# Side-chain changes in a minibinder against Bowdeniella arsenate reductase

The binder covers a patch of loops and helices on arsenate reductase from Bowdeniella, where acidic side chains and arginines lie among leucine and alanine residues. All structures and binding effects described here are computed, and none is measured.

Target sequence: MSETTIYHNAACSKSRAAMAELAGREVRVINYLATPPSRDELLELLSMLVDEPSALVRRGDSFIAAGLTRADVESAEQVATVLAEHPELMERPVIVARGRAIIGRPTSRVREFLTEG

Starting binder, 92 residues: SERERAEERLDRLADDVPDQLAAVQTNPGKAEILMKLAVRLEERLKRRPSRRLVRRLKRAFRRRARRLFRPAIRVVRRLDRRFDRAIDRYLQ

Structure prediction before any mutation:
């Protein structure tokens, strides 16, 4: 079982770039749109995330169309609730290793993260 | 750079549609959100036409339409027609 996990979206160029950086490693790939994470899984992910909880939510036109505002996604609890209902709003890629998680933007961040261990 | 930031913004806009289409495929009850998204994108294109954005959105809609469940197909086809009309307006 791989210790490295990626929350992946093949339609996203940054997510594909992160997959390329993971080449040659044993990686668990989660297609979070096909197999949406539960609220409990999201809370665990958020507890490991280096970034602020709000960074995990994409706040573009889909976010507004869903009727959400920034006030809805300030705390980890709120973010987990929103993303359990709206997995399509999850920022990607997310790379998890060694009990820590990062948003892989820019792609150089992924390379740095992988070389720290 | 200014060009890099503009491309990132365009990429994020273009990503919303395929991600929302995937959400409808998993949860057909989200078709209403997809409709609201389409209205917002149409309004953006009316104010700030972009041939590049229109082509990317049309490609995303057409690519995904084939994989949607029957209950959602009507919504996707309606969006595709609105999309074609927007393209005709802005690509003259």
């Amino acid at each position: 079982m791989s210790e490295t996990t990626i929350y992946h979206n093949a339609a996203c160029s940054k997510s594909r770039a992160a997959m390329a950086e993971l080449a040659g490693r044993e990686v668990r790939v989660i297609n979070y749109l096909a197999t949406p994470p539960s609220r409990d899984e999201l809370l665990e992910l958020l507890s490991m995330l280096v970034d602020e909880p709000s960074a995990l939510v994409r706040r573009g036109d889909s976010f507004i169309a869903a009727g959400l505002t920034r006030a809805d996604v300030e705390s980890a609890e709120q973010v987990a609730t929103v993303l359990a209902e709206h997995p399509e709003l999850m920022e990607r890629p997310v790379i998890v290793a060694r009990g820590r998680a990062i948003i892989g933007r820019p792609t150089s961040r992924v390379r740095e993260f992988l070389t720290e261990g | 750079s200014e060009r890099e930031r503009a491309e990132e913004r365009l990429d994020r806009l273009a990503d919303d549609v395929p991600d929302q289409l995937a959400a409808v495929q998993t949860n057909p009850g989200k078709a209403e959100i997809l409709m609201k998204l389409a209205v917002r994108l149409e309004e953006r294109l009316k104010r700030r036409p972009s041939r590049r954005l229109v082509r990317r959105l049309k490609r995303a809609f057409r690519r995904r339409a084939r994989r949607l469940f029957r209950p959602a197909i009507r919504v996707v086809r309606r969006l595709d027609r609105r999309f074609d009309r927007a393209i005709d307006r802005y690509l003259q």

Initially, binder helix 1 meets target residues including Leu33, Arg58 and Arg92, while helix 2 reaches Asp61, Ala65 and Glu88. Every change is made in the binder, and each variant is compared with the parent, the best design up to that point.

## Variant 1: p.Arg40Tyr

The change p.Arg40Tyr is predicted to weaken binding greatly. In the parent, Arg40 of helix 2 lies against target Ile64 and forms a salt bridge with Asp61. Tyrosine cannot supply that positive charge, a plausible cause, although the variant has no reliably modelled placement.

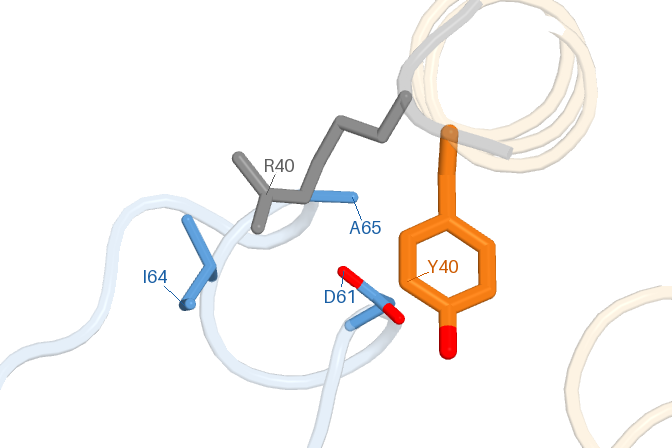
p.Arg40Tyr overlaid on the parent's pose, with the old side chain gray, the new one orange, and target Asp61, Ile64 and Ala65 blue. Dashes in these pictures mark polar contacts in a single prediction; some don't hold up in repeat predictions, and the text doesn't count them.

## Variant 2: p.Gln20Lys

With p.Gln20Lys, the design is expected to be a much weaker binder. Gln20 of helix 1 rests against target Glu88. Lysine might seem a natural partner for that acid, but no dependable complex emerges, and the parent's contacts do not explain the loss.

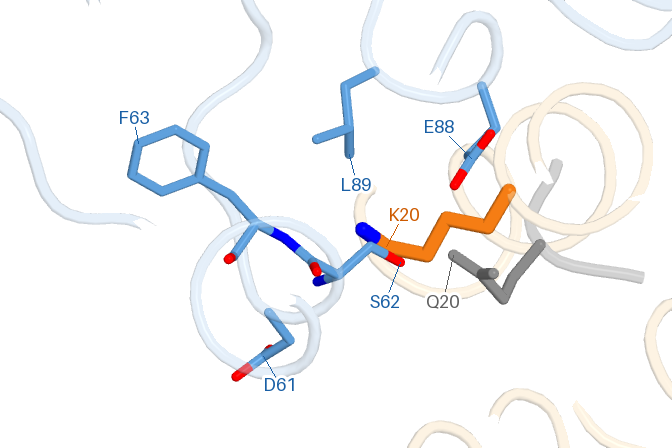
p.Gln20Lys overlaid on the parent's pose, with target Asp61, Ser62 and Glu88.

## Variant 3: p.Asp16Ala

Predicted binding weakens sharply with p.Asp16Ala. Asp16 of helix 1 forms a salt bridge with target Arg58 and hydrogen bonds to the backbone of Asp61 and Ser62. The new arrangement is uncertain, but a methyl group can make neither kind of interaction.

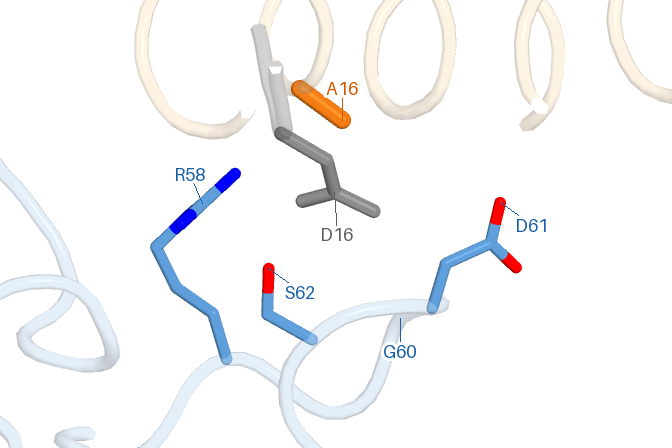
p.Asp16Ala with target Arg58, Asp61 and Ser62.

## Variant 4: p.Asp16Asn

The change p.Asp16Asn is also expected to give a far weaker binder, with no well-defined placement. Asparagine retains aspartate's size and can still form hydrogen bonds. Together with the alanine result, this suggests that the negative charge facing target Arg58 matters, despite the like charge of nearby Asp61.

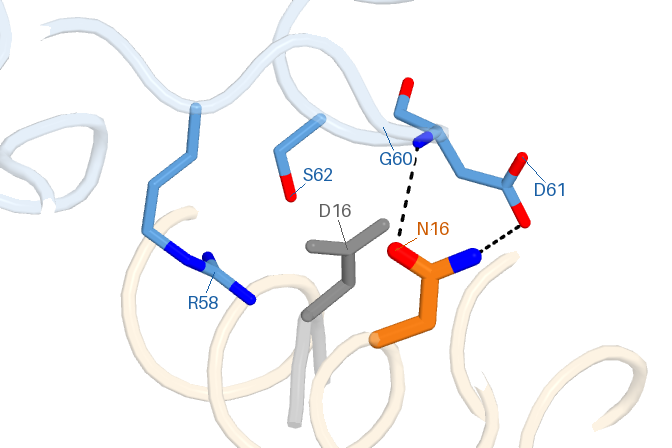
p.Asp16Asn with target Arg58, Asp61 and Ser62.

## Variant 5: p.Asp15Glu, p.Lys36Leu, p.Leu37Val, p.Arg44Ala

Together, p.Asp15Glu, p.Lys36Leu, p.Leu37Val and p.Arg44Ala are predicted to weaken binding severely. In the parent, Asp15 pairs with target Arg92, Lys36 touches target Ala65, and Leu37 and Arg44 meet target Asp61. Shortening the side chains around Asp61 may be costly, but the new contacts are unresolved and no single cause can be assigned.

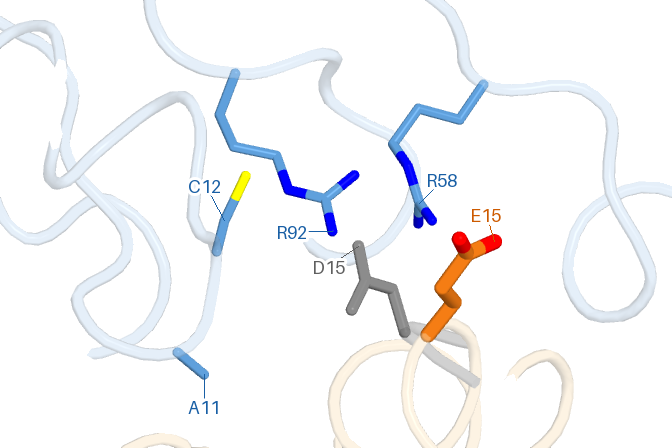
p.Asp15Glu with target Ala11, Arg58 and Arg92.

## Variant 6: p.Arg44Ala

Alone, p.Arg44Ala is expected to make a much weaker binder. Alanine cannot keep the salt bridge from helix 2 to target Asp61, which may be why no convincing complex is found. This change could suffice to explain the preceding result, though that does not show its companions to be harmless.

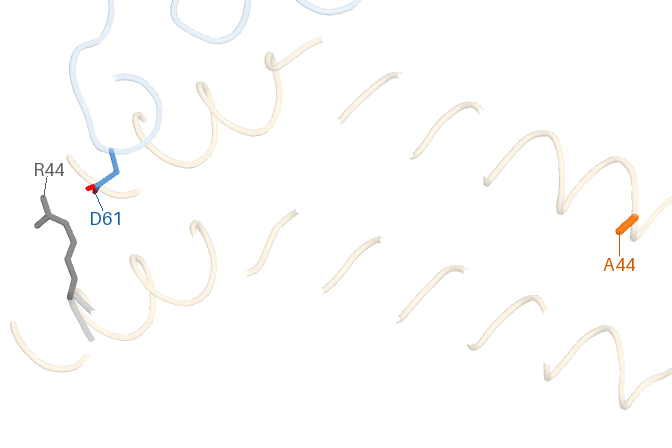
p.Arg44Ala overlaid on the parent's pose, with target Asp61.

## Variant 7: p.Lys30Glu, p.Arg64Ala, p.Arg67Lys, p.Leu91Ile

Combining p.Lys30Glu, p.Arg64Ala, p.Arg67Lys and p.Leu91Ile weakens predicted binding greatly. Of these binder positions, only Lys30 in helix 2 steadily engages the target, through a salt bridge to Glu88 and a hydrogen bond to the Glu85 backbone. Repulsion after charge reversal is a reasonable inference, but the change is not isolated and the resulting geometry is uncertain.

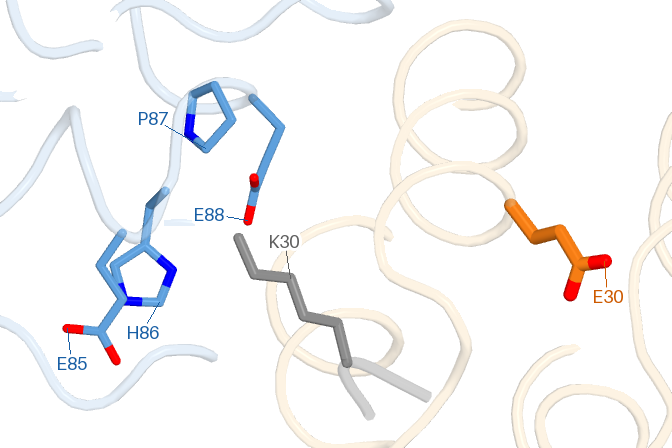
p.Lys30Glu overlaid on the parent's pose, with target Glu85, His86 and Glu88.

## Variant 8: p.Asp15Trp, p.Asp19Gln, p.Ala22Trp, p.Ala23Lys

The variant carrying p.Asp15Trp, p.Asp19Gln, p.Ala22Trp and p.Ala23Lys is expected to be a far weaker binder. Helix 1 loses acids that pair with target Arg58 and Arg92, and gains bulk where alanines meet target Leu33 and Glu88. Lost charge or crowding could be responsible, and there is no trustworthy structure to distinguish them.

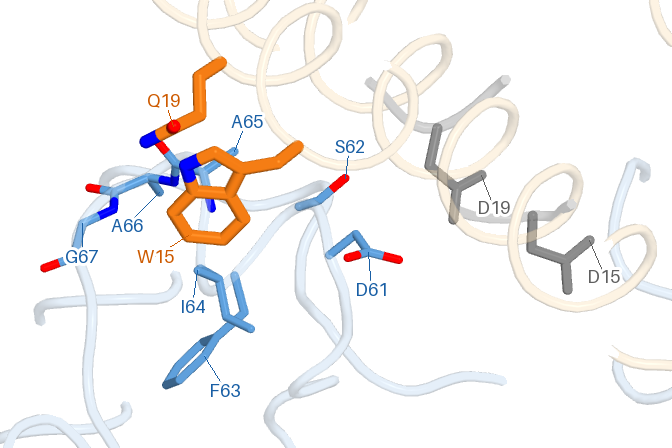
p.Asp15Trp and p.Asp19Gln overlaid on the parent's pose, with target Asp61 through Gly67.

## Variant 9: p.Glu8Arg, p.Asp15Glu, p.Lys30Val, p.Arg40Gln

Much weaker binding is predicted for p.Glu8Arg, p.Asp15Glu, p.Lys30Val and p.Arg40Gln together. Binder Glu8 has no persistent target contact, and position 15 stays acidic. Helix 2, however, loses positive charges facing target Glu88 and Asp61. That explanation agrees with earlier results at positions 30 and 40, though this variant cannot be placed reliably.

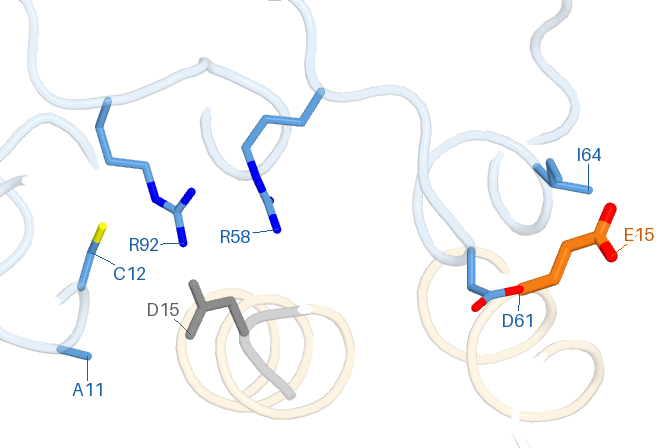
p.Asp15Glu overlaid on the parent's pose, with target Arg58, Asp61 and Arg92.

## Variant 10: p.Leu13Gln

The change p.Leu13Gln is predicted to weaken binding drastically. Leu13 of helix 1 only grazes target Asp61, and the glutamine's contacts are undetermined. So slight an interaction does not account for so large an effect.

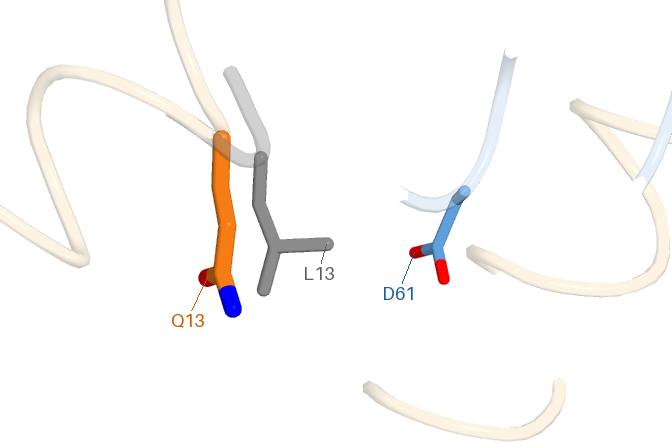
p.Leu13Gln with target Asp61.

## Variant 11: p.Leu13Val, p.Asp15Glu, p.Asp19Lys, p.Ala23Pro

With p.Leu13Val, p.Asp15Glu, p.Asp19Lys and p.Ala23Pro, a far weaker binder is expected. Binder Asp19 normally hydrogen bonds to target Asn9 and pairs with Arg58 and Arg92, both of which would tend to repel lysine. Proline may also distort helix 1. Neither effect is isolated, and the bound arrangement is unclear.

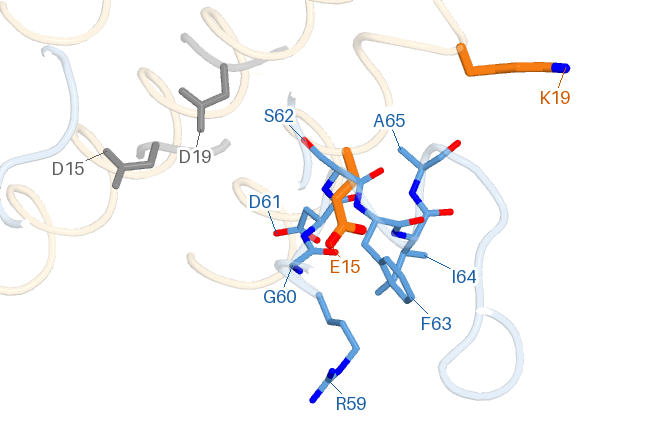
p.Asp15Glu and p.Asp19Lys overlaid on the parent's pose, with target Arg59 through Ala65.

## Variant 12: p.Arg12Lys

Predicted binding is essentially unchanged by p.Arg12Lys. Arg12 of helix 1 forms a salt bridge with target Glu91 but sits near the like charge of Arg105. Lysine merely brushes target Arg58, and binder Ala22 loses contact with target Leu33. Lost attraction and relieved repulsion may roughly cancel. The starting design remains the parent.

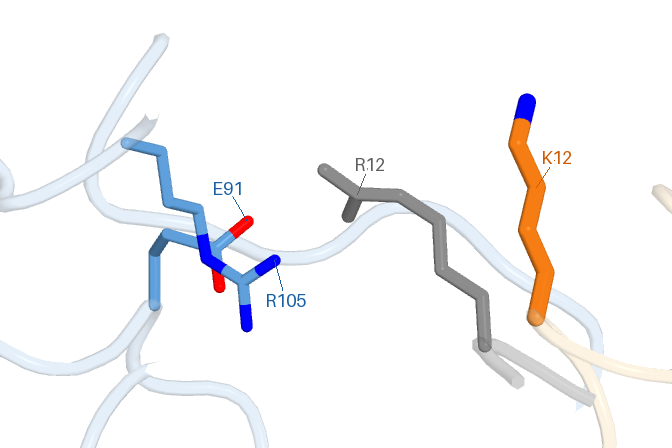
p.Arg12Lys with target Glu91 and Arg105.

## Variant 13: p.Gln20Leu, p.Met35Gln, p.Leu37Glu, p.Val75Ser

The set p.Gln20Leu, p.Met35Gln, p.Leu37Glu and p.Val75Ser is predicted to weaken binding greatly. Binder Leu37 lies against target Asp61, so glutamate there could be repelled. Met35 and Val75 make no lasting target contact, although polar replacements might disturb the binder's fold. Without a credible complex, the effect of leucine opposite target Glu88 is unknown.

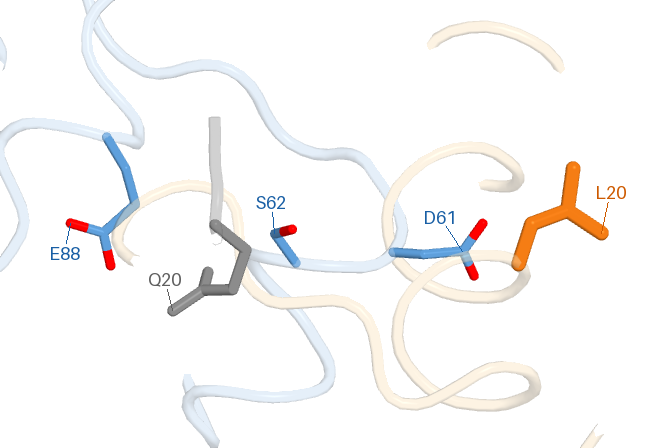
p.Gln20Leu overlaid on the parent's pose, with target Asp61, Ser62 and Glu88.

## Variant 14: p.Gln20Leu, p.Ala22Met, p.Arg64Tyr, p.Arg82Ser

The set p.Gln20Leu, p.Ala22Met, p.Arg64Tyr and p.Arg82Ser is expected to give a stronger binder. Leu20 and Met22 keep their predecessors' contacts with target Glu88 and Leu33, respectively. Tyr64 of helix 3 now skims target Ala11, while position 82 in helix 4 still makes no steady contact.

Added nonpolar surface on helix 1 may suit the target's leucine and the methylene groups of its glutamate, but no change can be credited alone. The result does show that Leu20 can be accommodated. All four changes pass into the new parent.

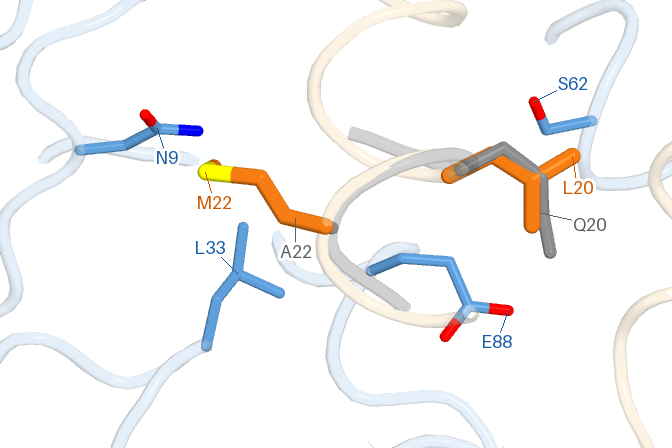
p.Gln20Leu and p.Ala22Met with target Asn9, Leu33, Ser62 and Glu88.

## Variant 15: p.Leu13Lys, p.Met22Tyr, p.Arg40Glu, p.Ala72Gly

Introducing p.Leu13Lys, p.Met22Tyr, p.Arg40Glu and p.Ala72Gly sharply weakens predicted binding, and the parent is retained. Position 40 now offers an acid where it had a salt bridge to target Asp61, consistent with the other losses of Arg40. The placement is uncertain, however, and a rigid ring beside target Leu33 or a flexible glycine in helix 4 could contribute.

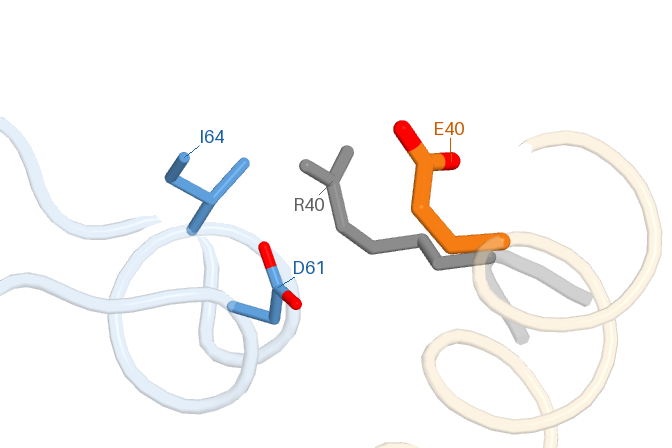
p.Arg40Glu with target Asp61 and Ile64.

## Variant 16: p.Pro18Ile

The change p.Pro18Ile is predicted to strengthen binding greatly. Pro18 has no steady target contact, and isoleucine only just reaches target Ala11, so direct packing seems an insufficient explanation. Elsewhere, binder Met22 gains contact with target Asn9, and binder Thr26 meets target Ala34 and hydrogen bonds to the Leu33 backbone. Binder Ala23 eases away from target Glu88, while Ile33 and Lys36 lose their packing against target Ala65.

Proline lacks the amide hydrogen needed for regular helical bonding. Replacing it may therefore let helix 1 settle better against the target's loops. This variant becomes the parent.

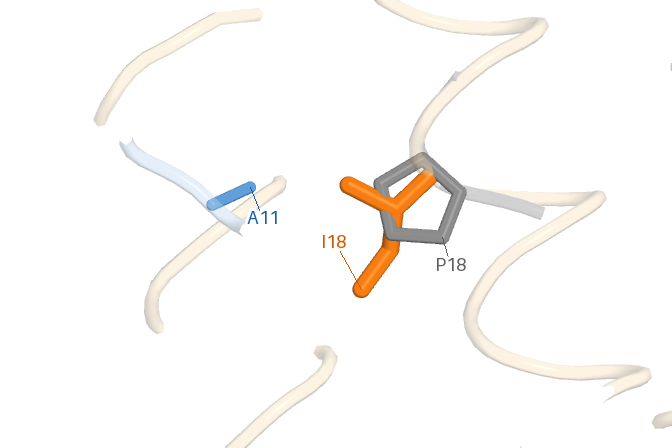
p.Pro18Ile with target Ala11.

## Variant 17: p.Leu13Lys

With p.Leu13Lys alone, the design is expected to bind about as well as the parent. Packing against target Asp61 gives way to a salt bridge. Binder Arg12 gains a salt bridge with target Glu91 and a backbone hydrogen bond with Arg58, while approaching that arginine's like charge. In exchange, binder Asp19 loses its pairing with Arg58, and Asp16 and Thr26 lose hydrogen bonds to the target backbone at Ser62 and Leu33.

These gains and losses appear to balance, and the change is not kept. Lysine's charge may offer compensation that glutamine lacks, although the two are tested in different parents.

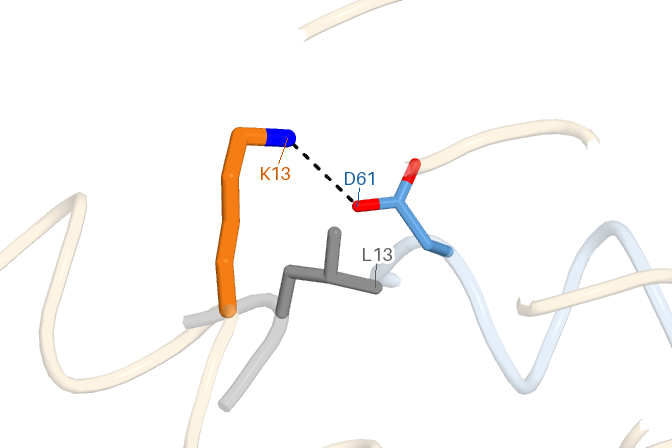
p.Leu13Lys with target Asp61.

## Variant 18: p.Ala23Asp

The change p.Ala23Asp is predicted to weaken binding severely and is not carried forward. Ala23 of helix 1 lightly contacts target Leu33 and Glu88. No reliable complex is obtained, but a carboxylate probably fits poorly between a hydrophobic side chain and another acid.

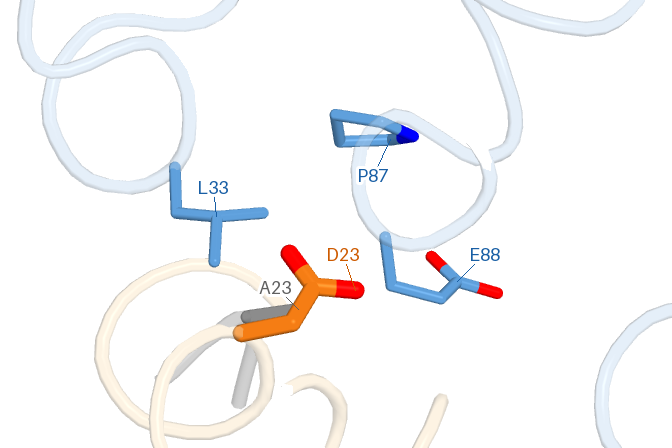
p.Ala23Asp with target Leu33, Pro87 and Glu88.

## The final design and the target's preferences

The best design overall is variant 16, which carries p.Pro18Ile, p.Gln20Leu, p.Ala22Met, p.Arg64Tyr and p.Arg82Ser. It is expected to be a much stronger binder than the start, and its interface is modelled with confidence.

Final sequence: SERERAEERLDRLADDVIDLLMAVQTNPGKAEILMKLAVRLEERLKRRPSRRLVRRLKRAFRRYARRLFRPAIRVVRRLDRSFDRAIDRYLQ

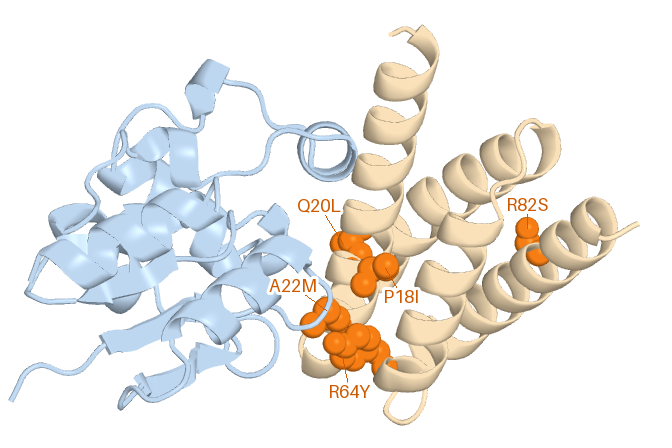
The final complex, with the target pale blue, the binder pale orange, and side chains that differ from the start as orange spheres.

The predictions favor acids at binder positions 16 and 19. Both pair with target Arg58, while Asp16 also bonds to the target backbone at Asp61 and Ser62, and Asp19 reaches target Asn9 and Arg92. Binder Lys30 supplies the positive charge for target Glu88 and hydrogen bonds to Glu85 and His86. Arginines at binder positions 40 and 44 also appear worth keeping: neither is among the final design's steady contacts, but replacing either in the starting design greatly weakens predicted binding.

Around these charges, the favored design has nonpolar side chains: Leu13 and Leu37 against target Asp61, Leu20 against Glu88, and Met22 against Asn9 and Leu33. Binder Thr26 adds a hydrogen bond to the Leu33 backbone. The predictions argue against neutralizing binder Asp16 and against glutamine at 13, lysine at 20 or aspartate at 23. Their clearest single gain comes from replacing the proline in helix 1 with isoleucine.